Q: How does a small helical binder cover an oily patch ringed by charged side chains and loop backbone? That is the problem on this DUF6841 domain-containing protein from Nocardia terpenica.

Target: MVNKTMAKPGVRGKVDIGPTIPRFVSIADEVSDWYTRYSQVFIDEVTCAEPNPESLLDYYAIPMWMVTPARTLVADEPQKMFDVINEEFRRMLATGYASAHDEDRVVRVLDERSVIIEATWVRYDRAGEEIERNRSQSTVVRTDKGWRIAIMSNVELD

Starting minibinder: SEEDYEFGREFLERNADKLTPEQQDEILALLEAFRAEVRASPPTDEARRAHFRIFLRIMILAQDFIAQN

Co-folded model of the target and the binder:
Amino acid sequence: MVNKTMAKPGVRGKVDIGPTIPRFVSIADEVSDWYTRYSQVFIDEVTCAEPNPESLLDYYAIPMWMVTPARTLVADEPQKMFDVINEEFRRMLATGYASAHDEDRVVRVLDERSVIIEATWVRYDRAGEEIERNRSQSTVVRTDKGWRIAIMSNVELD
Amino acid sequence: SEEDYEFGREFLERNADKLTPEQQDEILALLEAFRAEVRASPPTDEARRAHFRIFLRIMILAQDFIAQN
């Protein structure tokens, strides 16, 4: 008998590349692939035996803005961004988190240095039961170090 | 930090029935060593990052024990 398969990281289903100037289609693909790598690293760092959560700092811009209905949080230095990651990891561990993926990914290129990605993250426990679902919109910007998330905003689900 | 230690102790208490006595003892010993390391360390960003890595290893091990049982 095959064991129940845990959800794998990365996008599930079709990625919707919104209305995009034709010369920017390769940028949409590039950033979508980058976002998949980001989600793989994020998930691995909260589930592997030898975590190195500092590696996630490479995926965020400094400063980074997080905007929710309740507040605006600004991580304006690497240690503050690390503290934000730590808080999210603690919250995920409290729920019995084991795996995740994103779905309903929409990619919208603003210009060659700025891309919006909107996606729903779905998280599962070790029994394979869905424990959490949230949708976010991220502004991903090109820097001389590569693509980085600069703004993350909550998107209300029904 | 001391908050991480408190989180770990509450987690252990809440989930004790999902762990063998040997697993509980191991997690508790790791948490106590972690608390001692936090208290002995300077209040620097480098120390805080190292402490969180240790804390995360402990919590992942505890989750893995629960999954084994």
């Amino acid at each position: 008998m095959v064991n129940k398969t845990m959800a794998k990281p990365g996008v599930r289903g079709k990625v919707d590349i919104g209305p995009t100037i034709p010369r920017f289609v390769s940028i949409a693909d590039e950033v979508s692939d980058w976002y998949t790598r980001y989600s793989q690293v994020f998930i691995d760092e909260v589930t592997c035996a030898e975590p190195n959560p500092e590696s996630l700092l490479d995926y965020y811009a400094i400063p980074m803005w997080m905007v929710t209905p309740a507040r605006t949080l600004v991580a304006d230095e690497p240690q503050k961004m690390f503290d934000v990651i730590n808080e999210e990891f603690r919250r995920m561990l409290a729920t019995g988190y084991a795996s995740a993926h994103d779905e309903d990914r929409v990619v919208r290129v603003l210009d060659e240095r700025s891309v919006i990605i909107e996606a729903t993250w779905v998280r599962y426990d070790r029994a394979g039961e869905e424990i959490e679902r949230n949708r976010s919109q991220s502004t991903v910007v090109r820097t001389d170090k590569g693509w980085r998330i600069a703004i993350m905003s909550n998107v209300e689900l029904d | 930090s001391e908050e991480d230690y408190e989180f770990g102790r509450e987690f252990l208490e809440r989930n004790a029935d999902k762990l063998t006595p040997e697993q509980q003892d191991e997690i508790l010993a790791l948490l106590e060593a972690f608390r001692a390391e936090v208290r002995a360390s300077p209040p620097t960003d480098e120390a805080r990052r190292a402490h969180f890595r240790i804390f995360l290893r402990i919590m992942i091990l505890a989750q893995d024990f629960i999954a084994q049982n």

A: Mostly with its third helix, which lays F52 and L56 against target P53 and F89 while arginines pair with target E50, E54 and D83. Its first helix reaches target R90. All structures and binding outcomes here are computed, not measured. Each trial modifies the incumbent, the best design so far, and is compared with it.

Q: Does D4P+R49V+R53E+I60V improve binding, or is it a liability?

A: It's a large predicted liability, with no reliable placement on the target. Binder R49 and R53 both pair with target E54, and D4 with target R90. Losing those salt bridges and putting an acid beside target E54 may matter more than shortening I60.

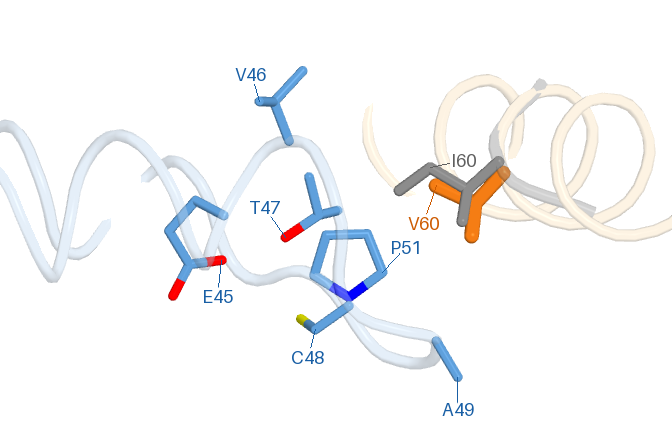
I60V overlaid on the incumbent's pose near target V46, T47, C48 and P51, with the old side chain gray, the new orange and target residues blue. Dashes in these pictures mark polar contacts in a single prediction; the text counts only contacts that most of the models share.

Q: Is F7Y+D45L+R49K+I60R expected to increase affinity?

A: No; a decrease is expected, and the pose is uncertain. Binder I60 rests against the target's V46 to C48 loop, where a long, charged arginine may fit poorly, though any of the replacements could contribute.

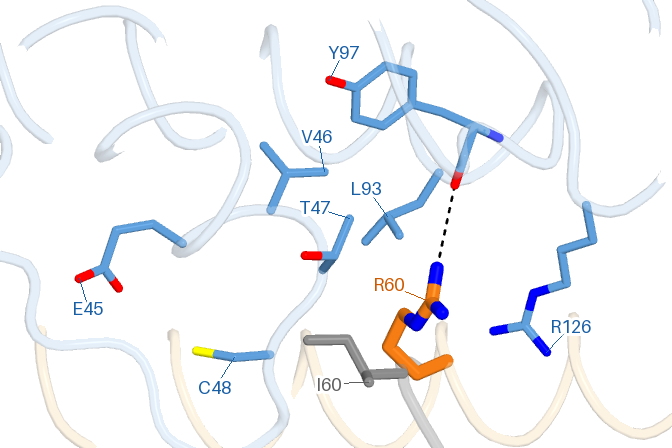
I60R near target V46, T47, C48 and R126.

Q: Would D45G+R49Y+I54T+R57K be a gain or a loss?

A: A predicted gain, and all four carry forward. Binder Y49 trades arginine's salt bridge to target E54 and hydrogen bond to target Q79 for packing across target E54, L57 and F82, a partly oily surface that plausibly suits a ring. Binder K57 keeps the bridge to target E50, G45 only grazes target Q79, and position 54 makes no lasting contact either way. No replacement is isolated here.

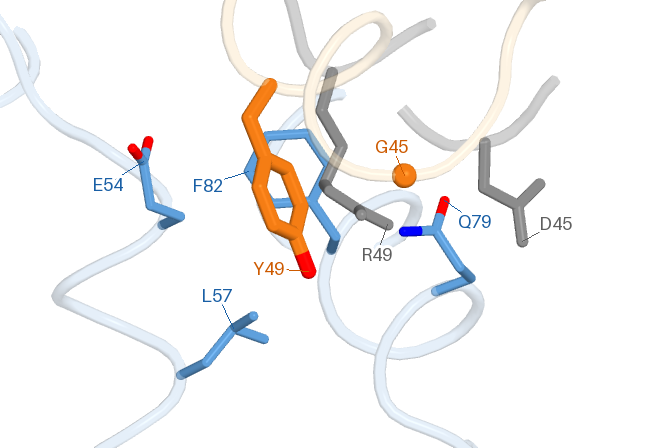
R49Y+D45G beside target E54, L57, Q79 and F82.

Q: Does F52L help binding or hurt it?

A: It's predicted to hurt badly, leaving no dependable pose. Binder F52 nestles among target P53, F82, N86 and F89. Leucine is also hydrophobic, so the ring's size and flatness probably matter.

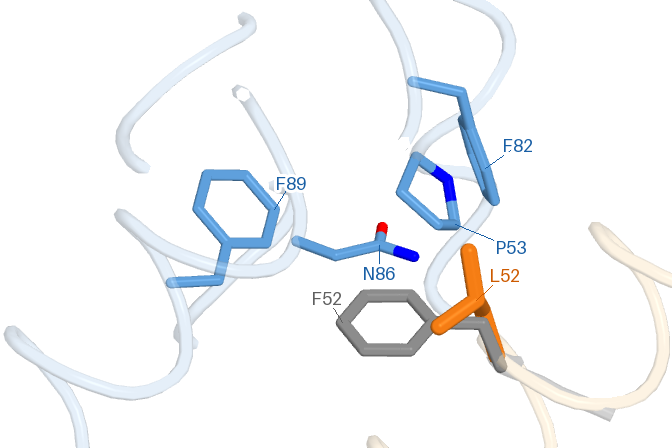
F52L overlaid on the incumbent's pose among target P53, F82, N86 and F89.

Q: Should F52Q+F55Y raise affinity?

A: No; a steep decrease is expected, with the binding position unresolved. Glutamine brings a polar amide to the largely oily seat of binder F52, the likelier cause. The added hydroxyl on binder F55, which lies against target R90, can't be judged separately.

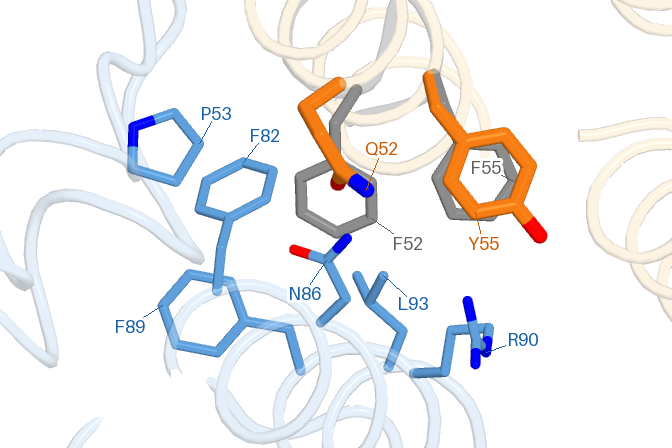
F52Q+F55Y overlaid on the incumbent's pose near target F82, F89 and R90.

Q: Would Y49E+K57R be a gain or a loss?

A: A large predicted loss, without a trustworthy pose. Binder R57 merely restores a starting residue, so suspicion falls on glutamate, which removes the Y49 ring and may repel target E54.

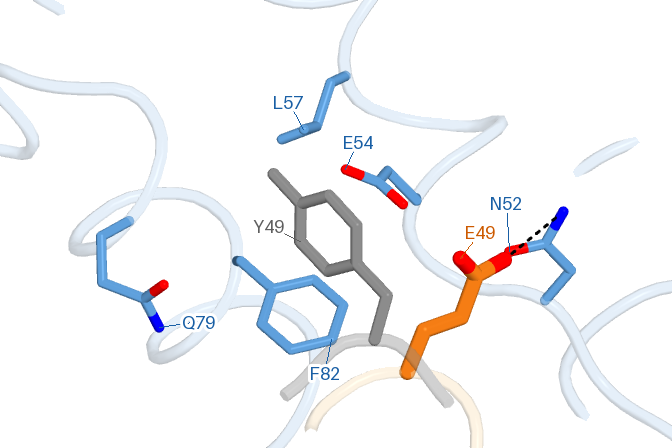
Y49E beside target E54, L57 and F82.

Q: Is F7V+F52M an improvement or a liability?

A: A severe predicted liability, and no clear docking emerges. Valine may not span target R90, L93 and A94 as binder F7 does, and flexible methionine lacks the flat face of binder F52. Either could be responsible.

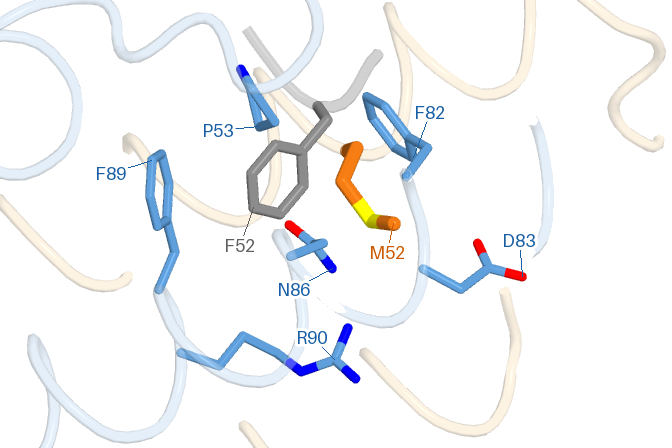
F52M among target P53, F82, N86 and F89.

Q: Is I60N expected to increase affinity?

A: Yes, an increase is expected, and it joins the incumbent. Where isoleucine only leans on the target loop, asparagine hydrogen-bonds to the backbone of target V46 and C48 while still touching T47. Satisfying that backbone apparently outweighs losing binder R53's contact with target P53 and binder Q63's hydrogen bond to target L93.

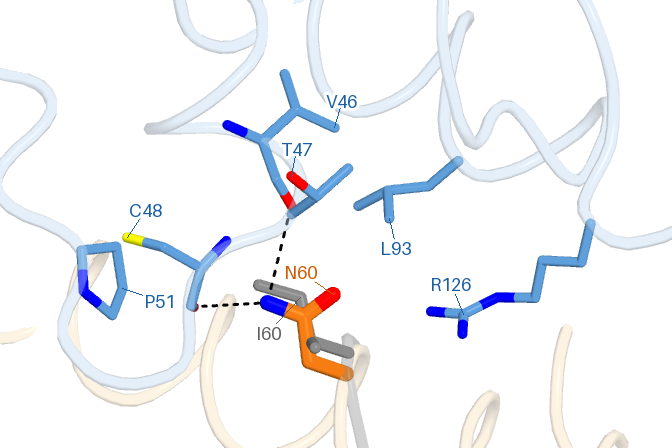
I60N beside target V46, T47 and C48.

Q: Would binding gain or lose from E3L+Y49H+N60L+Q63L?

A: It's predicted to lose heavily, with no settled pose. Leucines can't reproduce binder E3's salt bridge to target R90, N60's bonds to the loop or Q63's bond to target R126. Histidine also shrinks the binder's ring at 49, so blame may be shared.

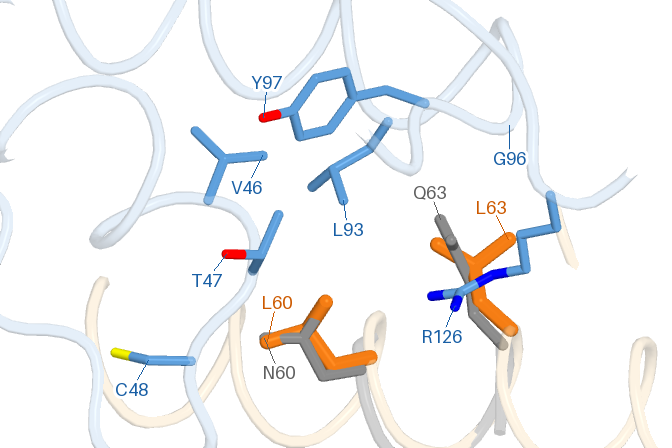
N60L+Q63L near target V46, C48, L93 and R126.

Q: Does G45I+F52I improve binding, or is it a liability?

A: It's a large predicted liability. Binder I45 picks up contact with target P78 and Q79, while I52 keeps target P53, F82 and N86 but misses F89. Given F52L, the missing ring is the likelier cause.

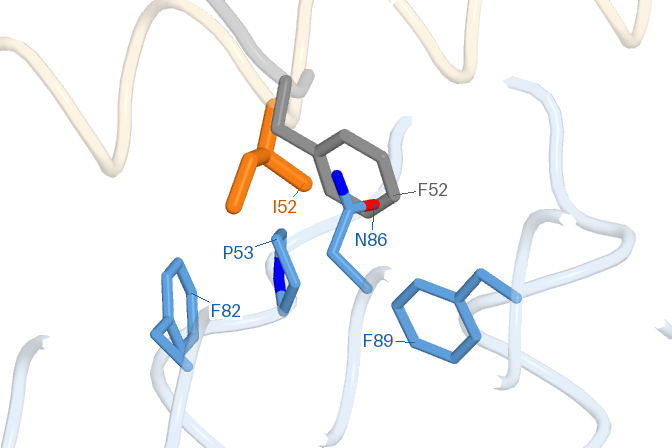
F52I among target P53, F82, N86 and F89.

Q: Should affinity rise with R48I+F55M?

A: No; a sharp fall is expected, and placement is doubtful. Isoleucine can't replace binder R48's salt bridge to target D83, and methionine may cover target R90 less well than binder F55 does. Their effects aren't separable.

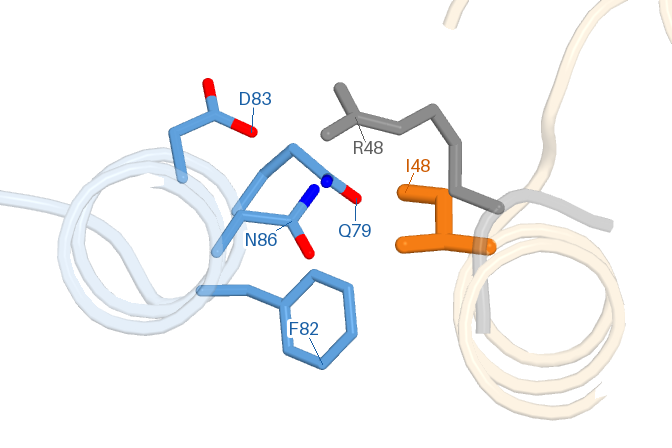
R48I overlaid on the incumbent's pose near target Q79 and D83.

Q: Would Y49K+F55Y+D64N+A67V be a gain or a loss?

A: A large predicted loss, with no convincing arrangement. Giving up the binder's Y49 ring and neutralizing D64, the partner of target R126, are plausible costs. Binder A67 has no stable contact to lose, and F55Y's share is unknown.

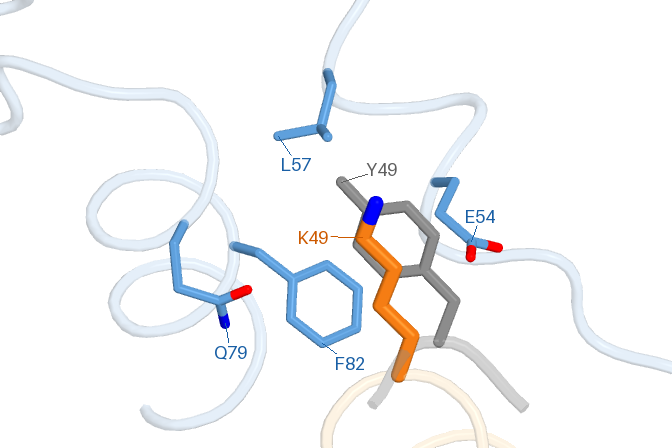
Y49K beside target E54, L57, Q79 and F82.

Q: Does Y49I+F52H+K57Y+N60Y help or hinder?

A: It's predicted to hinder greatly, leaving the pose undetermined. The binder loses K57's charge opposite target E50, N60's small amide and Y49's ring. Histidine keeps a ring at 52, but a smaller, more polar one. Any of these could matter.

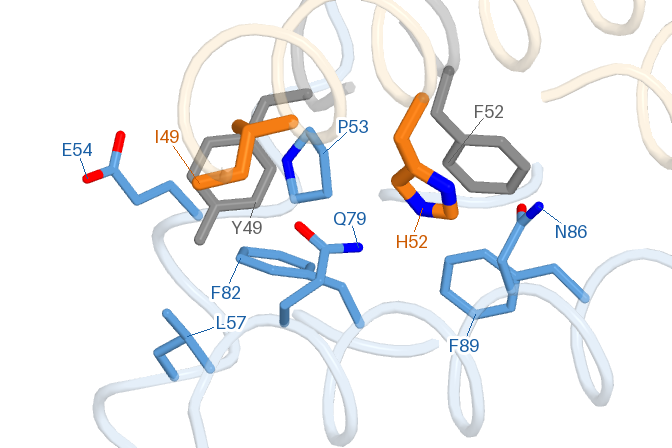
F52H+Y49I near target P53, L57, F82 and F89.

Q: Is Y49R expected to increase affinity?

A: No; a large decrease is expected. Arginine recovers the salt bridge to target E54 and hydrogen bond to target Q79, but lets go of target L57. This lone replacement suggests that tyrosine's packing is worth more here than charge pairing.

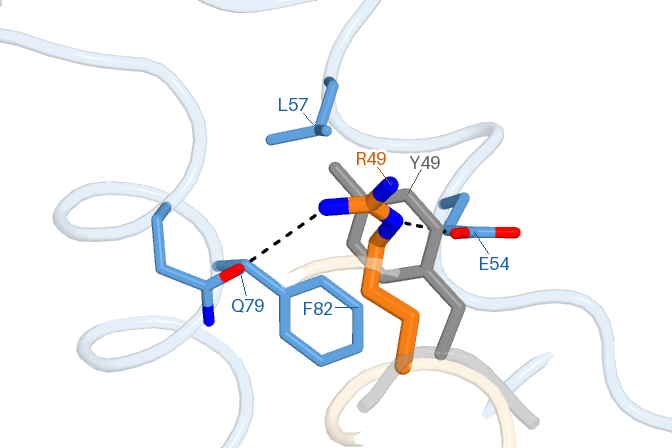
Y49R beside target E54, L57, Q79 and F82.

Q: Would F7Y+K57R be a gain or a loss?

A: A large predicted loss. Binder Y7 gains hydrogen bonds to the backbone of target R90 and A94 but stops touching target L93, while R57 keeps the bridge to target E50. Lost oily contact may contribute, but the contacts don't explain so large a drop.

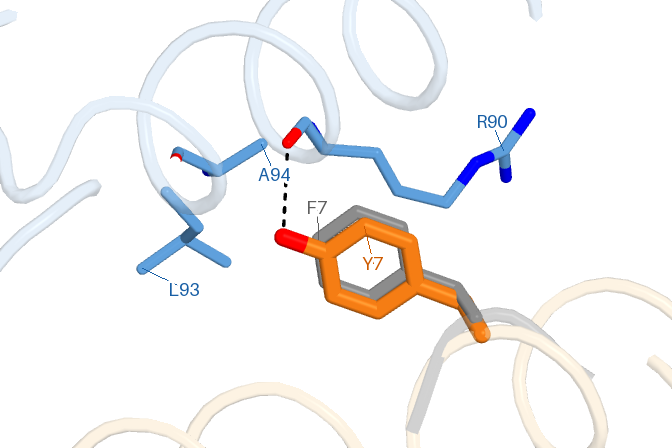
F7Y beside target R90, L93 and A94.

Q: Is E3K+R48N+Y49D+M59L an improvement or a liability?

A: A major predicted liability, with no credible docking. Like charges may repel: binder K3 near target R90, and D49 near target E54. The binder also forfeits R48's bridge to target D83 and reshapes the side chain touching target L93.

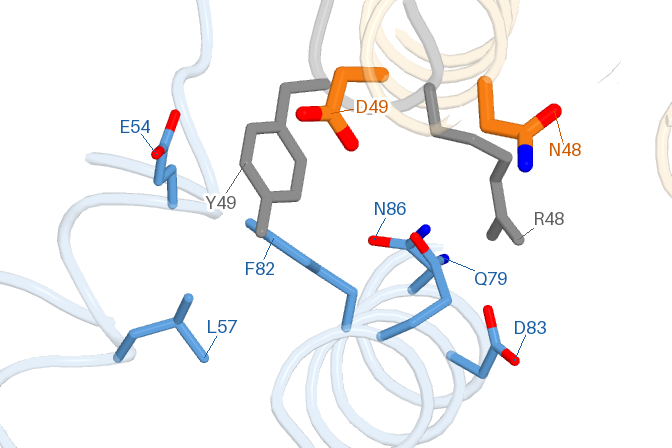
Y49D+R48N near target E54, L57, F82 and D83.

Q: Should F7Y+R48T+R53Y+K57W raise affinity?

A: No; a steep decrease is expected, and the pose is unreliable. The binder sheds the positive partners of target D83, E54 and E50 together, and extra aromatic bulk apparently doesn't compensate.

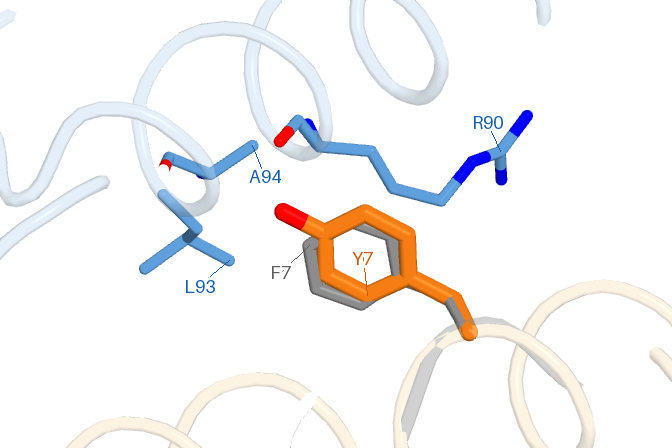
F7Y overlaid on the incumbent's pose beside target R90, L93 and A94.

Q: Would R14A+G45D be a gain or a loss?

A: A large predicted gain, and both carry forward. The restored binder D45 rests against target Q79, which glycine hardly reaches, and Y49 now meets Q79 too. Binder position 14 has no lasting target contact before or after. Better packing or steadier helices might explain it, but neither replacement can take sole credit.

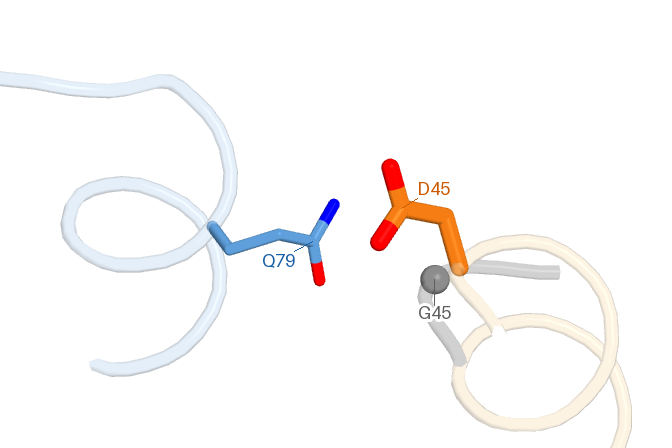
G45D beside target Q79.

Q: Does L56F improve binding, or is it a liability?

A: It's a large predicted liability. Leucine fits against target P51, P53 and F89; phenylalanine keeps F89 but leaves the prolines for target N86, R90 and L93. Binder F7, D45 and R48 lose target L93, Q79 and D83 respectively. Despite new contacts elsewhere, the bulkier ring seems to unseat the interface.

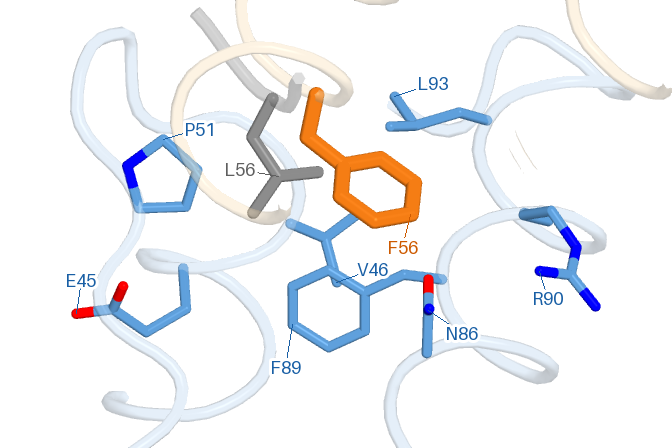
L56F among target P51, N86, F89, R90 and L93.

Q: Which design comes out best overall?

A: The one carrying R14A+R49Y+I54T+R57K+I60N, with D45 back as it starts. It has a confidently modelled interface and is predicted to bind far better than the starting design.

Final sequence: SEEDYEFGREFLEANADKLTPEQQDEILALLEAFRAEVRASPPTDEARYAHFRTFLKIMNLAQDFIAQN

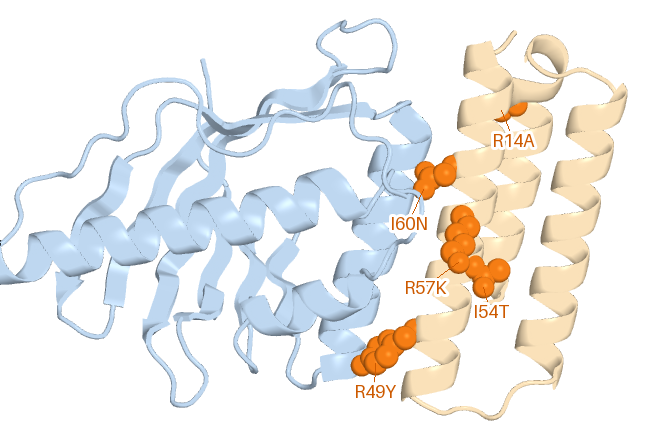
The final complex, with the target pale blue, the binder pale orange and side chains that differ from the start as orange spheres.

Q: What does this target want from a binder?

A: The predictions favor a closely fitted core: phenylalanine at binder 52 against target F82 and F89, leucine at 56 against the target's prolines, and tyrosine at 49 reaching target L57. At binder 60 they favor asparagine, a small amide that bonds to loop backbone. Single replacements support each choice.

Less direct evidence favors keeping binder F7, F55 and M59 over target R90 and L93, and D45 by target Q79. Around the rim, the favored design matches charges: binder R48, R53 and K57 meet target D83, E54 and E50, while binder E3 and D4 meet target R90, and D64 meets target R126. The predictions argue against losing the ring at binder 49 or 52, enlarging 56 to phenylalanine, stripping the rim's salt bridges or placing acids opposite target E54.